Designing a minibinder for a SKI/SNO/DAC domain

A loop glycine just past the end of a helix was the most distinctive residue of this site: with no side chain, it left its backbone open to a partner. The target was a SKI/SNO/DAC domain-containing protein from Bilateria, possibly a single domain of it, and the binder was a helical design of 63 residues. All structures and outcomes here were computed, not measured.

Target sequence: MQAPIMHPSASSSNHVQLIEYRGAQVAAFNVEGRGALICLPQAFELFLKHFVGGLHTVYTKLKRLEIQPVVCNVEQVRILRGLGAIQPGVNRCKLIAPREFDILYADCTTSR

Starting binder: NEKERLLKEAARIIKKNGGFYFTNMAMKYSDEQLKIVLEYLREKGDEKTARRIEALMKFRASQ

The two are predicted to dock like this:
């Protein structure tokens, strides 16, 4: 009945959730105006590491595809590191929309 | 059984892809499955992967 006395956004940009994507649970943050964005290094590890040599190649492809990933803030990086979604030494991490990752995936797997 | 199947899969994934990959695949596992896998990893002496699984379990418990 009564909605919402509460704060309309349960999403701080620092609230991590695991979402179902391509048969795995992937860490995501809600980003205002963009929706839930997934951890790009995690998605790379799970879905692309056998098709491309590294994240550098991924970033080069994203640039060509005109896809701009969102840079994580310091707290988001700490959360992802604590969750184990990124390696312990990683200090910078980017987020990407699932739809954008689908475009990247298609580019990596069709040899274009 | 389910436990044996889980552990065979975990061993295969770790051997082929490494512990970091496995930890990320394991984010889909239930809390009970994570407990089973953690005991296995400790028994095998894979301390690095075990610590990652512990961290995942601790994170989920704090949510």
């Amino acid at each position: 009945m009564q909605a919402p006395i509460m704060h309309p956004s349960a999403s701080s940009s620092n609230h991590v959730q695991l979402i179902e994507y391509r048969g795995a649970q992937v860490a995501a943050f809600n980003v205002e105006g963009r929706g839930a964005l997934i951890c790009l290094p995690q998605a790379f590890e799970l879905f692309l590491k056998h098709f491309v040599g590294g994240l550098h190649t991924v970033y080069t492809k994203l640039k060509r595809l005109e896809i701009q990933p969102v840079v994580c803030n310091v707290e988001q990086v700490r959360i992802l590191r604590g969750l184990g979604a990124i390696q312990p030494g990683v200090n910078r991490c980017k987020l990407i929309a699932p739809r954008e990752f689908d475009i990247l995936y298609a580019d990596c797997t069709t040899s274009r | 059984n389910e436990k044996e199947r889980l552990l065979k899969e975990a061993a295969r994934i770790i051997k082929k892809n490494g512990g970091f990959y496995f930890t990320n695949m394991a984010m889909k596992y239930s809390d009970e499955q994570l407990k089973i896998v953690l005991e296995y990893l400790r028994e095998k002496g894979d301390e690095k992967t075990a610590r990652r699984i512990e961290a995942l379990m601790k994170f989920r418990a704090s949510q």

That glycine, G84, began a target loop that continued through A85, I86, Q87 and P88. The target also offered hydrophobic side chains at V16, L18, L46 and L83, and polar ones at Q25, Q42, E45 and K49. The binder met them mainly with helices 2 and 4. Each step was made on, and compared with, the baseline, meaning the best design up to that point.

1. F20D/N24E/M27K/F59A changed four interface residues of the binder. F20 had rested on target E45 and A85 through Q87, N24 had hydrogen-bonded to Q42 and the G84 backbone, M27 had covered L18 and L83 through A85, and F59 had lain against V16, I79 and L83. The modelled interface deteriorated sharply, leaving no reliable binding arrangement. Trading hydrophobic surface for charges and a methyl group probably removed too much packing, though no single mutation could be blamed.

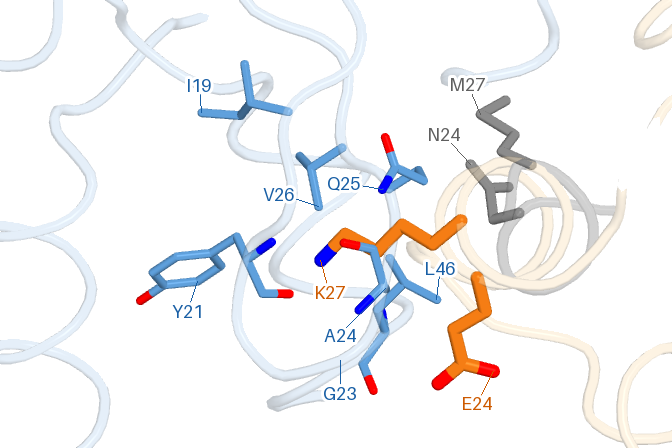
Binder M27K/N24E laid onto the earlier pose, with old side chains gray, new ones orange and target residues, including A24, Q25 and L46, blue. The close-ups each come from a single predicted structure, whose polar contacts are dashed; the text counts only contacts that most of the models share.

2. N17Y/R52Y/F59A replaced binder N17, which had hydrogen-bonded to target K49 and H50, and R52, which had bonded to target Q87, along with the F59 ring. The calculation strongly disfavored the set and could not place the binder with confidence. Lost polar contacts, lost ring packing or both might have been responsible.

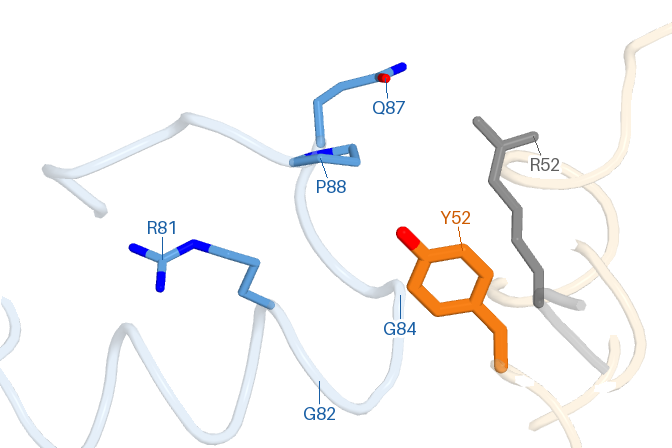
Binder R52Y with target R81, G82, Q87 and P88.

3. Y21I/M25L/F59D altered two binder residues that had leaned on target L46, with Y21 also reaching E45 and K49, and put aspartate in place of F59. This was predicted to weaken binding greatly. No dependable complex emerged. A carboxylate facing target V16 and L83 would be costly to bury, but the helix 2 mutations might have contributed too.

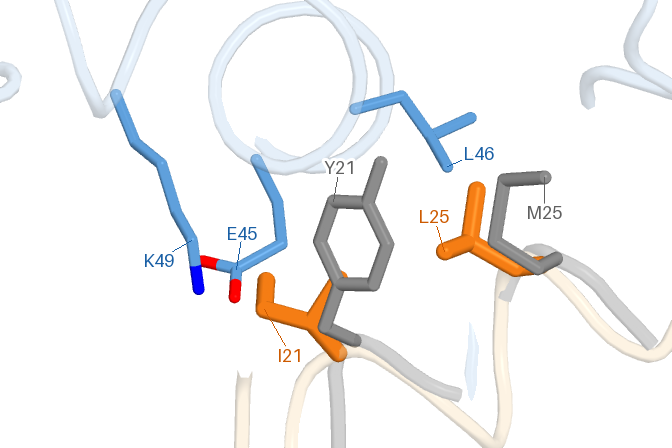
Binder Y21I/M25L superimposed on the earlier pose, with target E45, L46 and K49.

4. F59M changed only the binder residue lying against target V16, I79 and L83. The modelled interaction got much weaker, and the binder's position became uncertain. Because methionine is also hydrophobic, the result suggested that this patch needed the broad, rigid shape of a phenyl ring as well.

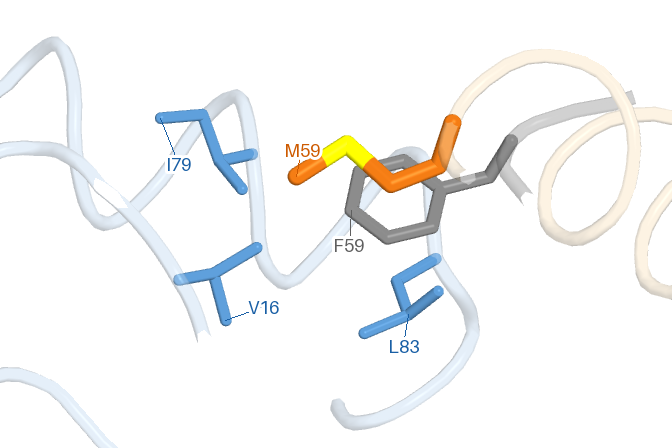
Binder F59M with target V16, I79 and L83.

5. N17D/F20M/R52M replaced the binder's hydrogen-bond partners for target H50 and Q87, plus the ring that had spanned E45 and the loop. The modelled interface deteriorated badly, with no convincing placement. Keeping F59 was evidently not enough, perhaps because the starting arrangement also relied on these outer contacts.

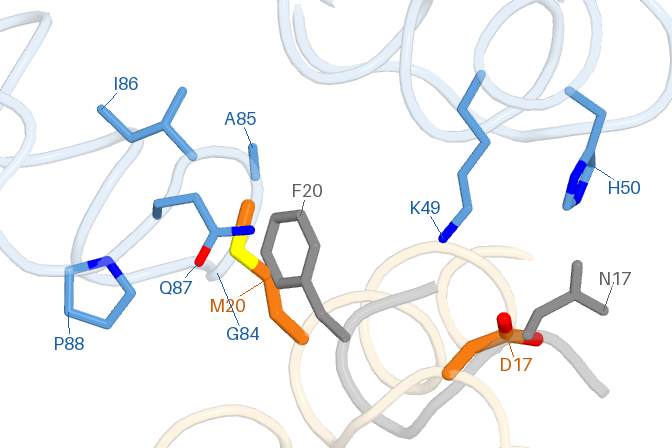
Binder F20M/N17D with target K49, H50 and the loop from G84 to P88.

6. M25V/M27L/R52Y/F59V put branched aliphatic residues where the binder had touched target L46, L18 and L83, and tyrosine where it had bonded to Q87. The combination was heavily disfavored by the calculation. There was no trustworthy structure to inspect, but the shorter side chains might have failed to reach their hydrophobic partners.

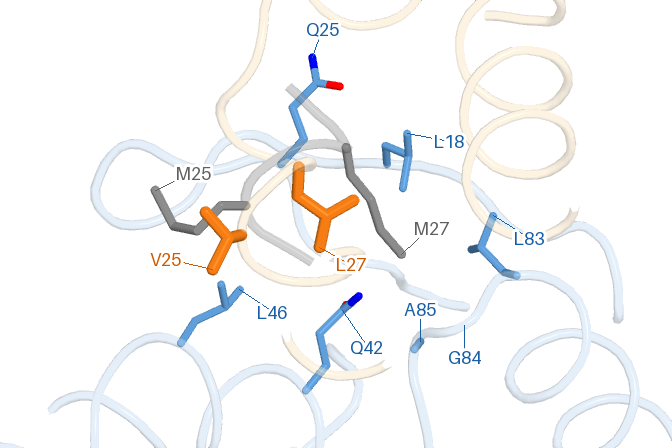
Binder M27L/M25V with target L18, Q25, L46 and L83.

7. E4K/F20G/N24S/M27I combined a mutation at binder E4, which had no lasting target contact, with three at residues that had met the target's G84 to Q87 stretch. Predicted binding weakened greatly and no clear docking was found, so the starting design remained the baseline. Glycine removed a ring and serine shortened a hydrogen-bonding side chain, either of which could have loosened the hold on the loop.

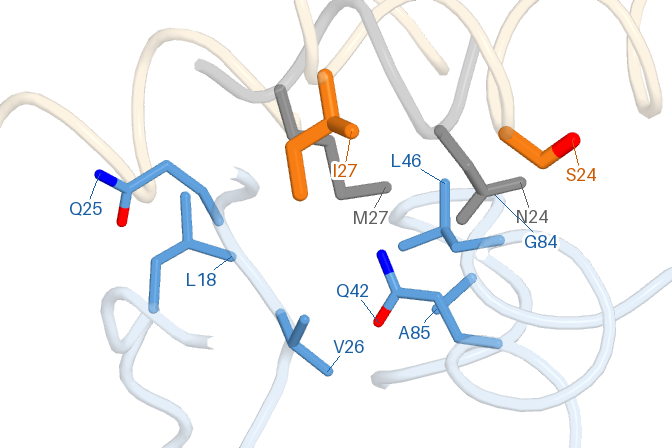
Binder M27I/N24S with target L18, Q42, G84 and A85.

8. F20P/N24T/M27F/E54L changed the same three loop-facing binder residues, together with E54, which had made no persistent contact. The modelled interface improved greatly, and all four mutations entered the baseline. The binder shifted, with P20 now against target P88. T24 sat against target Q42 and A85 and hydrogen-bonded to Q87 and the G84 backbone. F27 kept the methionine's partners, added target Q25 and Q42, and formed a backbone-to-backbone hydrogen bond with Q25. Binder Y21 left target L46 and bonded to E45, K49 and Q87, while binder N17 lost its bonds and L54 stayed out of contact. A compact threonine beside a broad ring plausibly seated helix 2 more snugly, although the credit belonged to the whole set.

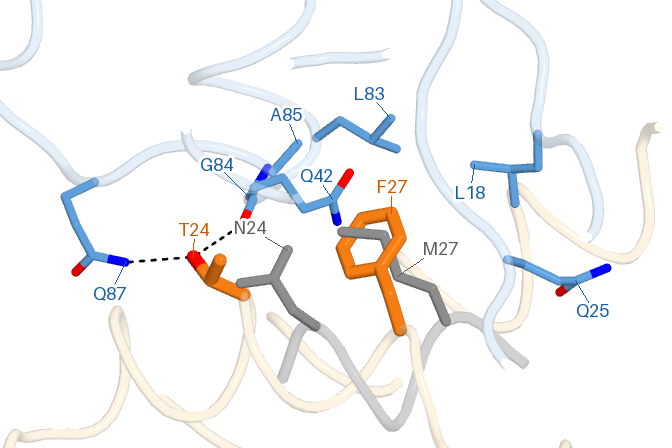
Binder M27F/N24T with target L18, Q25, Q42, G84 and Q87.

9. T24E/M25Y/F27K replaced the binder threonine at target G84, the methionine now touching E45 and L46, and the ring over L18 and L83. The calculation disfavored this by a wide margin and gave no credible complex. Long, charged side chains at 24 and 27 probably suited these close-packed positions poorly, while the tyrosine's effect could not be separated.

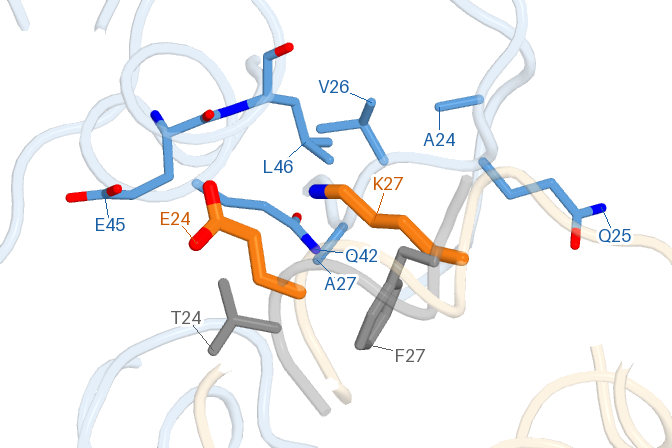
Binder F27K/T24E laid onto the earlier pose, with target Q25, Q42, E45 and L46.

10. L7I/Y21F/T24S/F27K removed the binder hydroxyl facing target E45 and K49, the threonine methyl by the loop and the ring over L18; binder L7 had no regular partner. The modelled interaction became far weaker, without a settled orientation. Lysine at 27 was again a reasonable suspect, given its hydrophobic surroundings, but it had not been tested alone.

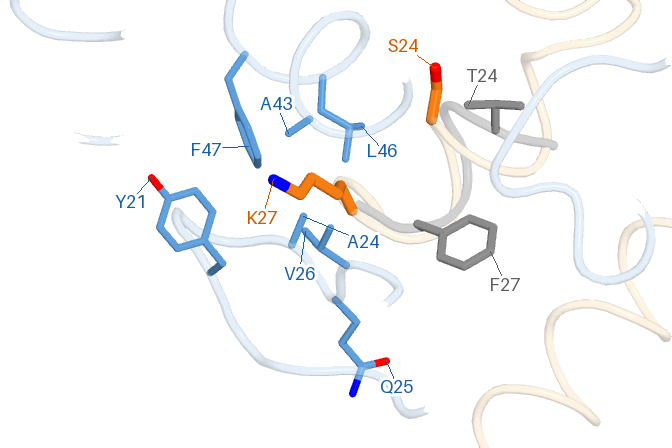
Binder F27K/T24S overlaid on the earlier pose, with target A24, Q25, A43 and L46.

11. P20I exchanged the binder proline that had rested on target P88. It was predicted to weaken binding and was dropped. Isoleucine still touched P88, and binder T24 gained contact with target E45, but the backbone hydrogen bond from binder Y21 to target Q87 disappeared. Proline's constrained backbone might have helped hold its neighbor in position for that bond.

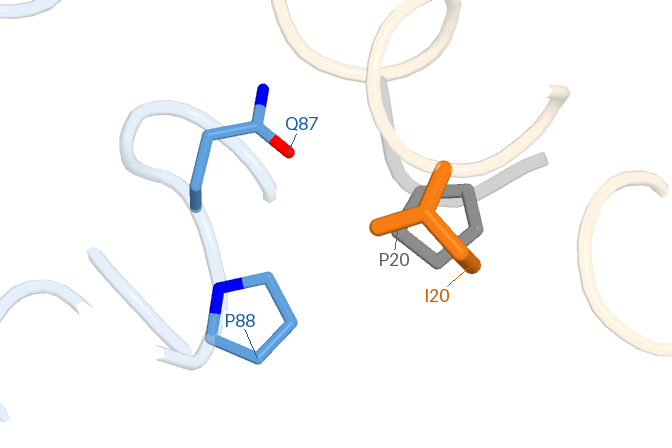
Binder P20I with target Q87 and P88.

12. F27E acted solely on the binder ring nestled among target L18, Q25, Q42 and L83 through A85. The modelled interface deteriorated severely, and no binding mode could be trusted. This isolated the importance of position 27. Glutamate probably both lost the ring's packing and brought a charge into a largely nonpolar spot.

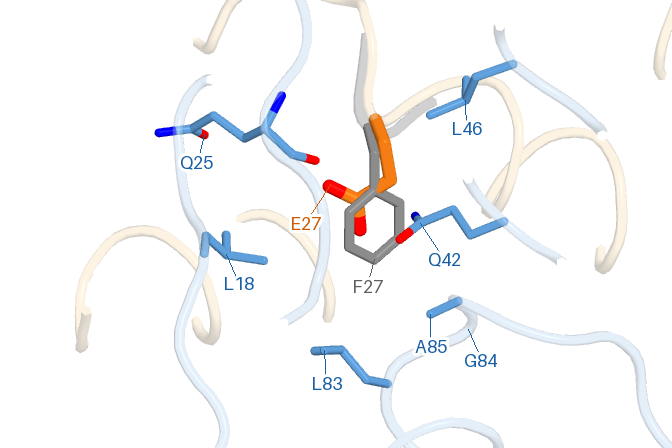
Binder F27E placed on the earlier pose, with target L18, Q25, Q42 and L83.

13. Y21T shortened the binder residue that had both packed against and hydrogen-bonded to target E45, K49 and Q87. The calculation favored it, and T21 joined the baseline. Threonine bonded to Q87 but gave up E45 and K49. Binder T24 gained packing with target E45 and lost its Q87 bond, and binder M25 left target L46. These contacts did not readily explain the gain, though they showed that the tyrosine's reach was dispensable here.

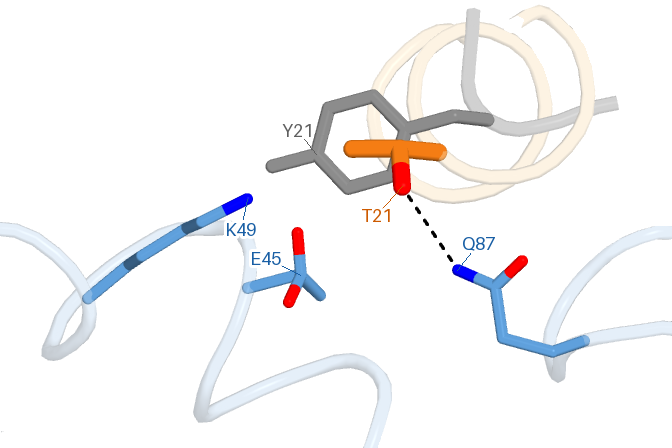
Binder Y21T with target E45, K49 and Q87.

14. T24S/R52F/F59W trimmed the binder threonine held by target Q42, E45, G84 and A85, replaced an arginine that had only grazed P88, and enlarged the ring on V16, L18 and L83. The modelled interaction got much weaker, with no well-defined complex. Tryptophan might have been too bulky, or serine too small, and an effect from position 52 could not be excluded.

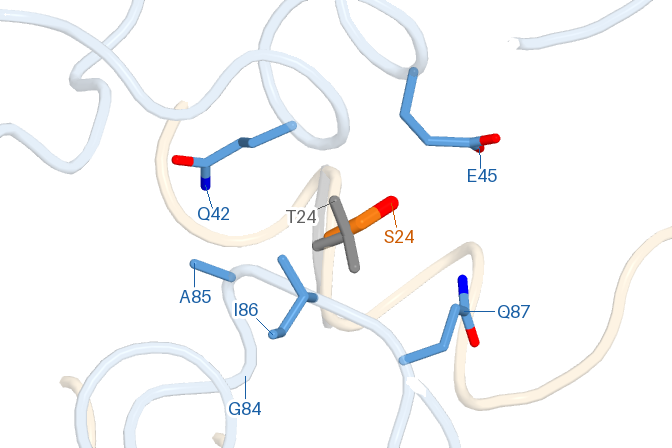
Binder T24S laid onto the earlier pose, with target Q42, E45, G84 and A85.

15. T23R/F27L/A55S/F59I made both binder rings around target L18 and L83 aliphatic. It also changed binder T23, which had touched target G84, and A55, which had brushed G82. A large loss of binding was predicted, and the binder had no reliable placement. Leucine and isoleucine probably could not reproduce the flat ring surfaces, and arginine might have crowded the loop.

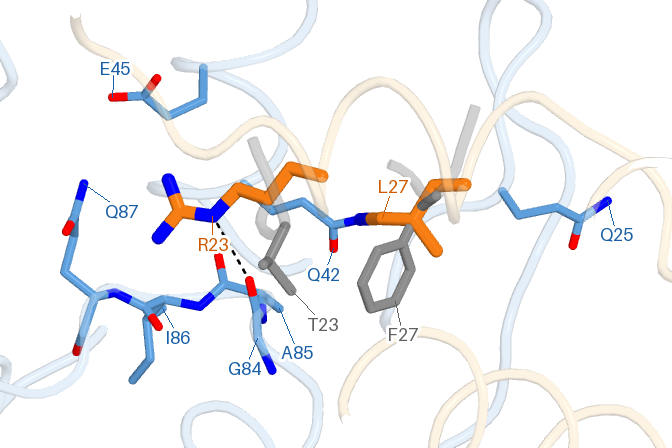
Binder F27L/T23R with target Q25, Q42, G84 and Q87.

16. I13L/T21Y/T23V/M25Y changed binder I13, which had no stable target contact, and the residues touching target Q87, G84 and E45, respectively. The modelled interface deteriorated greatly, so the baseline stood. Y21 regained its bonds to target E45 and K49, V23 lay on G84, and Y25 met L46 and bonded to the E45 backbone. Binder R60 and Q63 also picked up contacts with target Q25 and L18. However, binder T24 lost its hold on target Q42 and A85, suggesting that gains at the edges could not make up for a disturbed center.

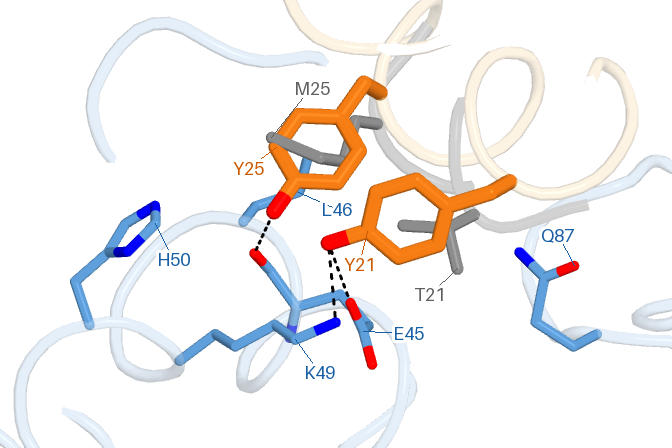
Binder T21Y/M25Y with target E45, L46, K49 and Q87.

17. R5K/T21Y/T23V replaced the binder threonines at target Q87 and G84, along with R5, which had no consistent contact. The modelled interaction got stronger, and this became the baseline. Y21 bonded to target E45, K49 and Q87, while V23 only skimmed L83 and G84. Binder T24 kept Q42 and A85 and traded E45 packing for its Q87 bond. Binder M25 returned to target L46, R52 bonded to the target R81 backbone, and R60 lost a bond to target Q25. The contrast with step 16 pointed to M25Y as the likely problem there, though I13L also differed. Since tyrosine at 21 had trailed threonine in step 13, the gain here probably depended on T23V or R5K.

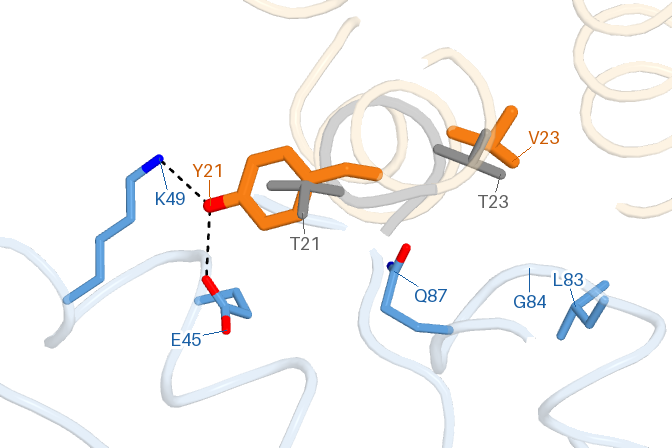
Binder T21Y/T23V with target E45, K49, L83, G84 and Q87.

18. F59G removed the binder side chain covering target V16, L18 and L83. It was strongly disfavored by the calculation, which found no dependable arrangement, and was not kept. Glycine presumably left that patch uncovered and might also have destabilized helix 4.

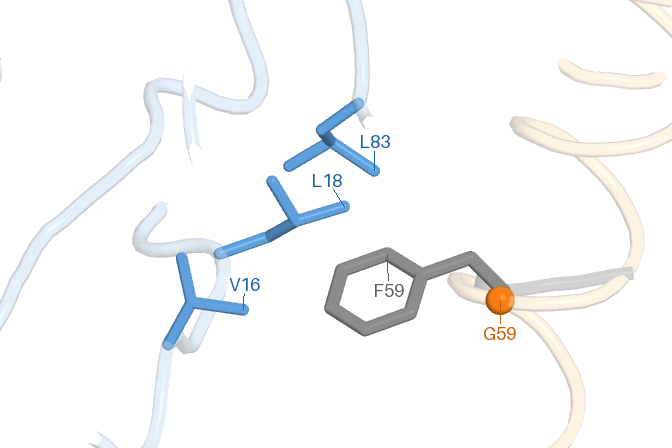
Binder F59G superimposed on the earlier pose, with target V16, L18 and L83.

The best design overall came from step 17. It carried R5K/F20P/T23V/N24T/M27F/E54L relative to the start, and its confidently modelled interface was predicted to bind far more strongly.

Final binder: NEKEKLLKEAARIIKKNGGPYFVTMAFKYSDEQLKIVLEYLREKGDEKTARRILALMKFRASQ

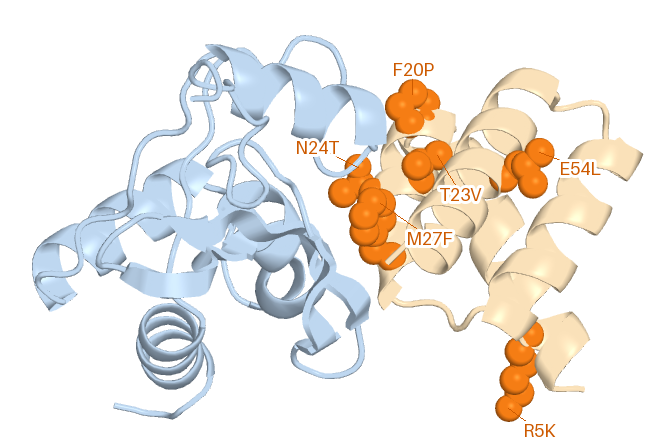
The whole final complex, with the target pale blue, the binder pale orange and side chains that differ from the start as orange spheres.

Taken together, the predictions favored phenylalanine at binder positions 27 and 59, covering the target's hydrophobic surface around V16, L18 and L83. Single mutations supported both positions, and at 59 even methionine fell far short. They also favored a compact threonine at 24, hydrogen-bonding to the exposed backbone of target G84 while fitting against Q42 and A85, although that position only ever changed alongside others.

Around this core, the calculation preferred proline to isoleucine at binder position 20, beside target P88, and the best design kept a flexible methionine at 25 against target E45 and L46. Position 21 accepted threonine or tyrosine, each bonding to target Q87 in the favored designs. The predictions argued against charges at 24, 27 or 59 and against giving up either ring, and more tentatively against serine at 24 or a bulky aromatic at 25. Extra contacts at the rim were not favored when they came with a looser fit at the glycine loop.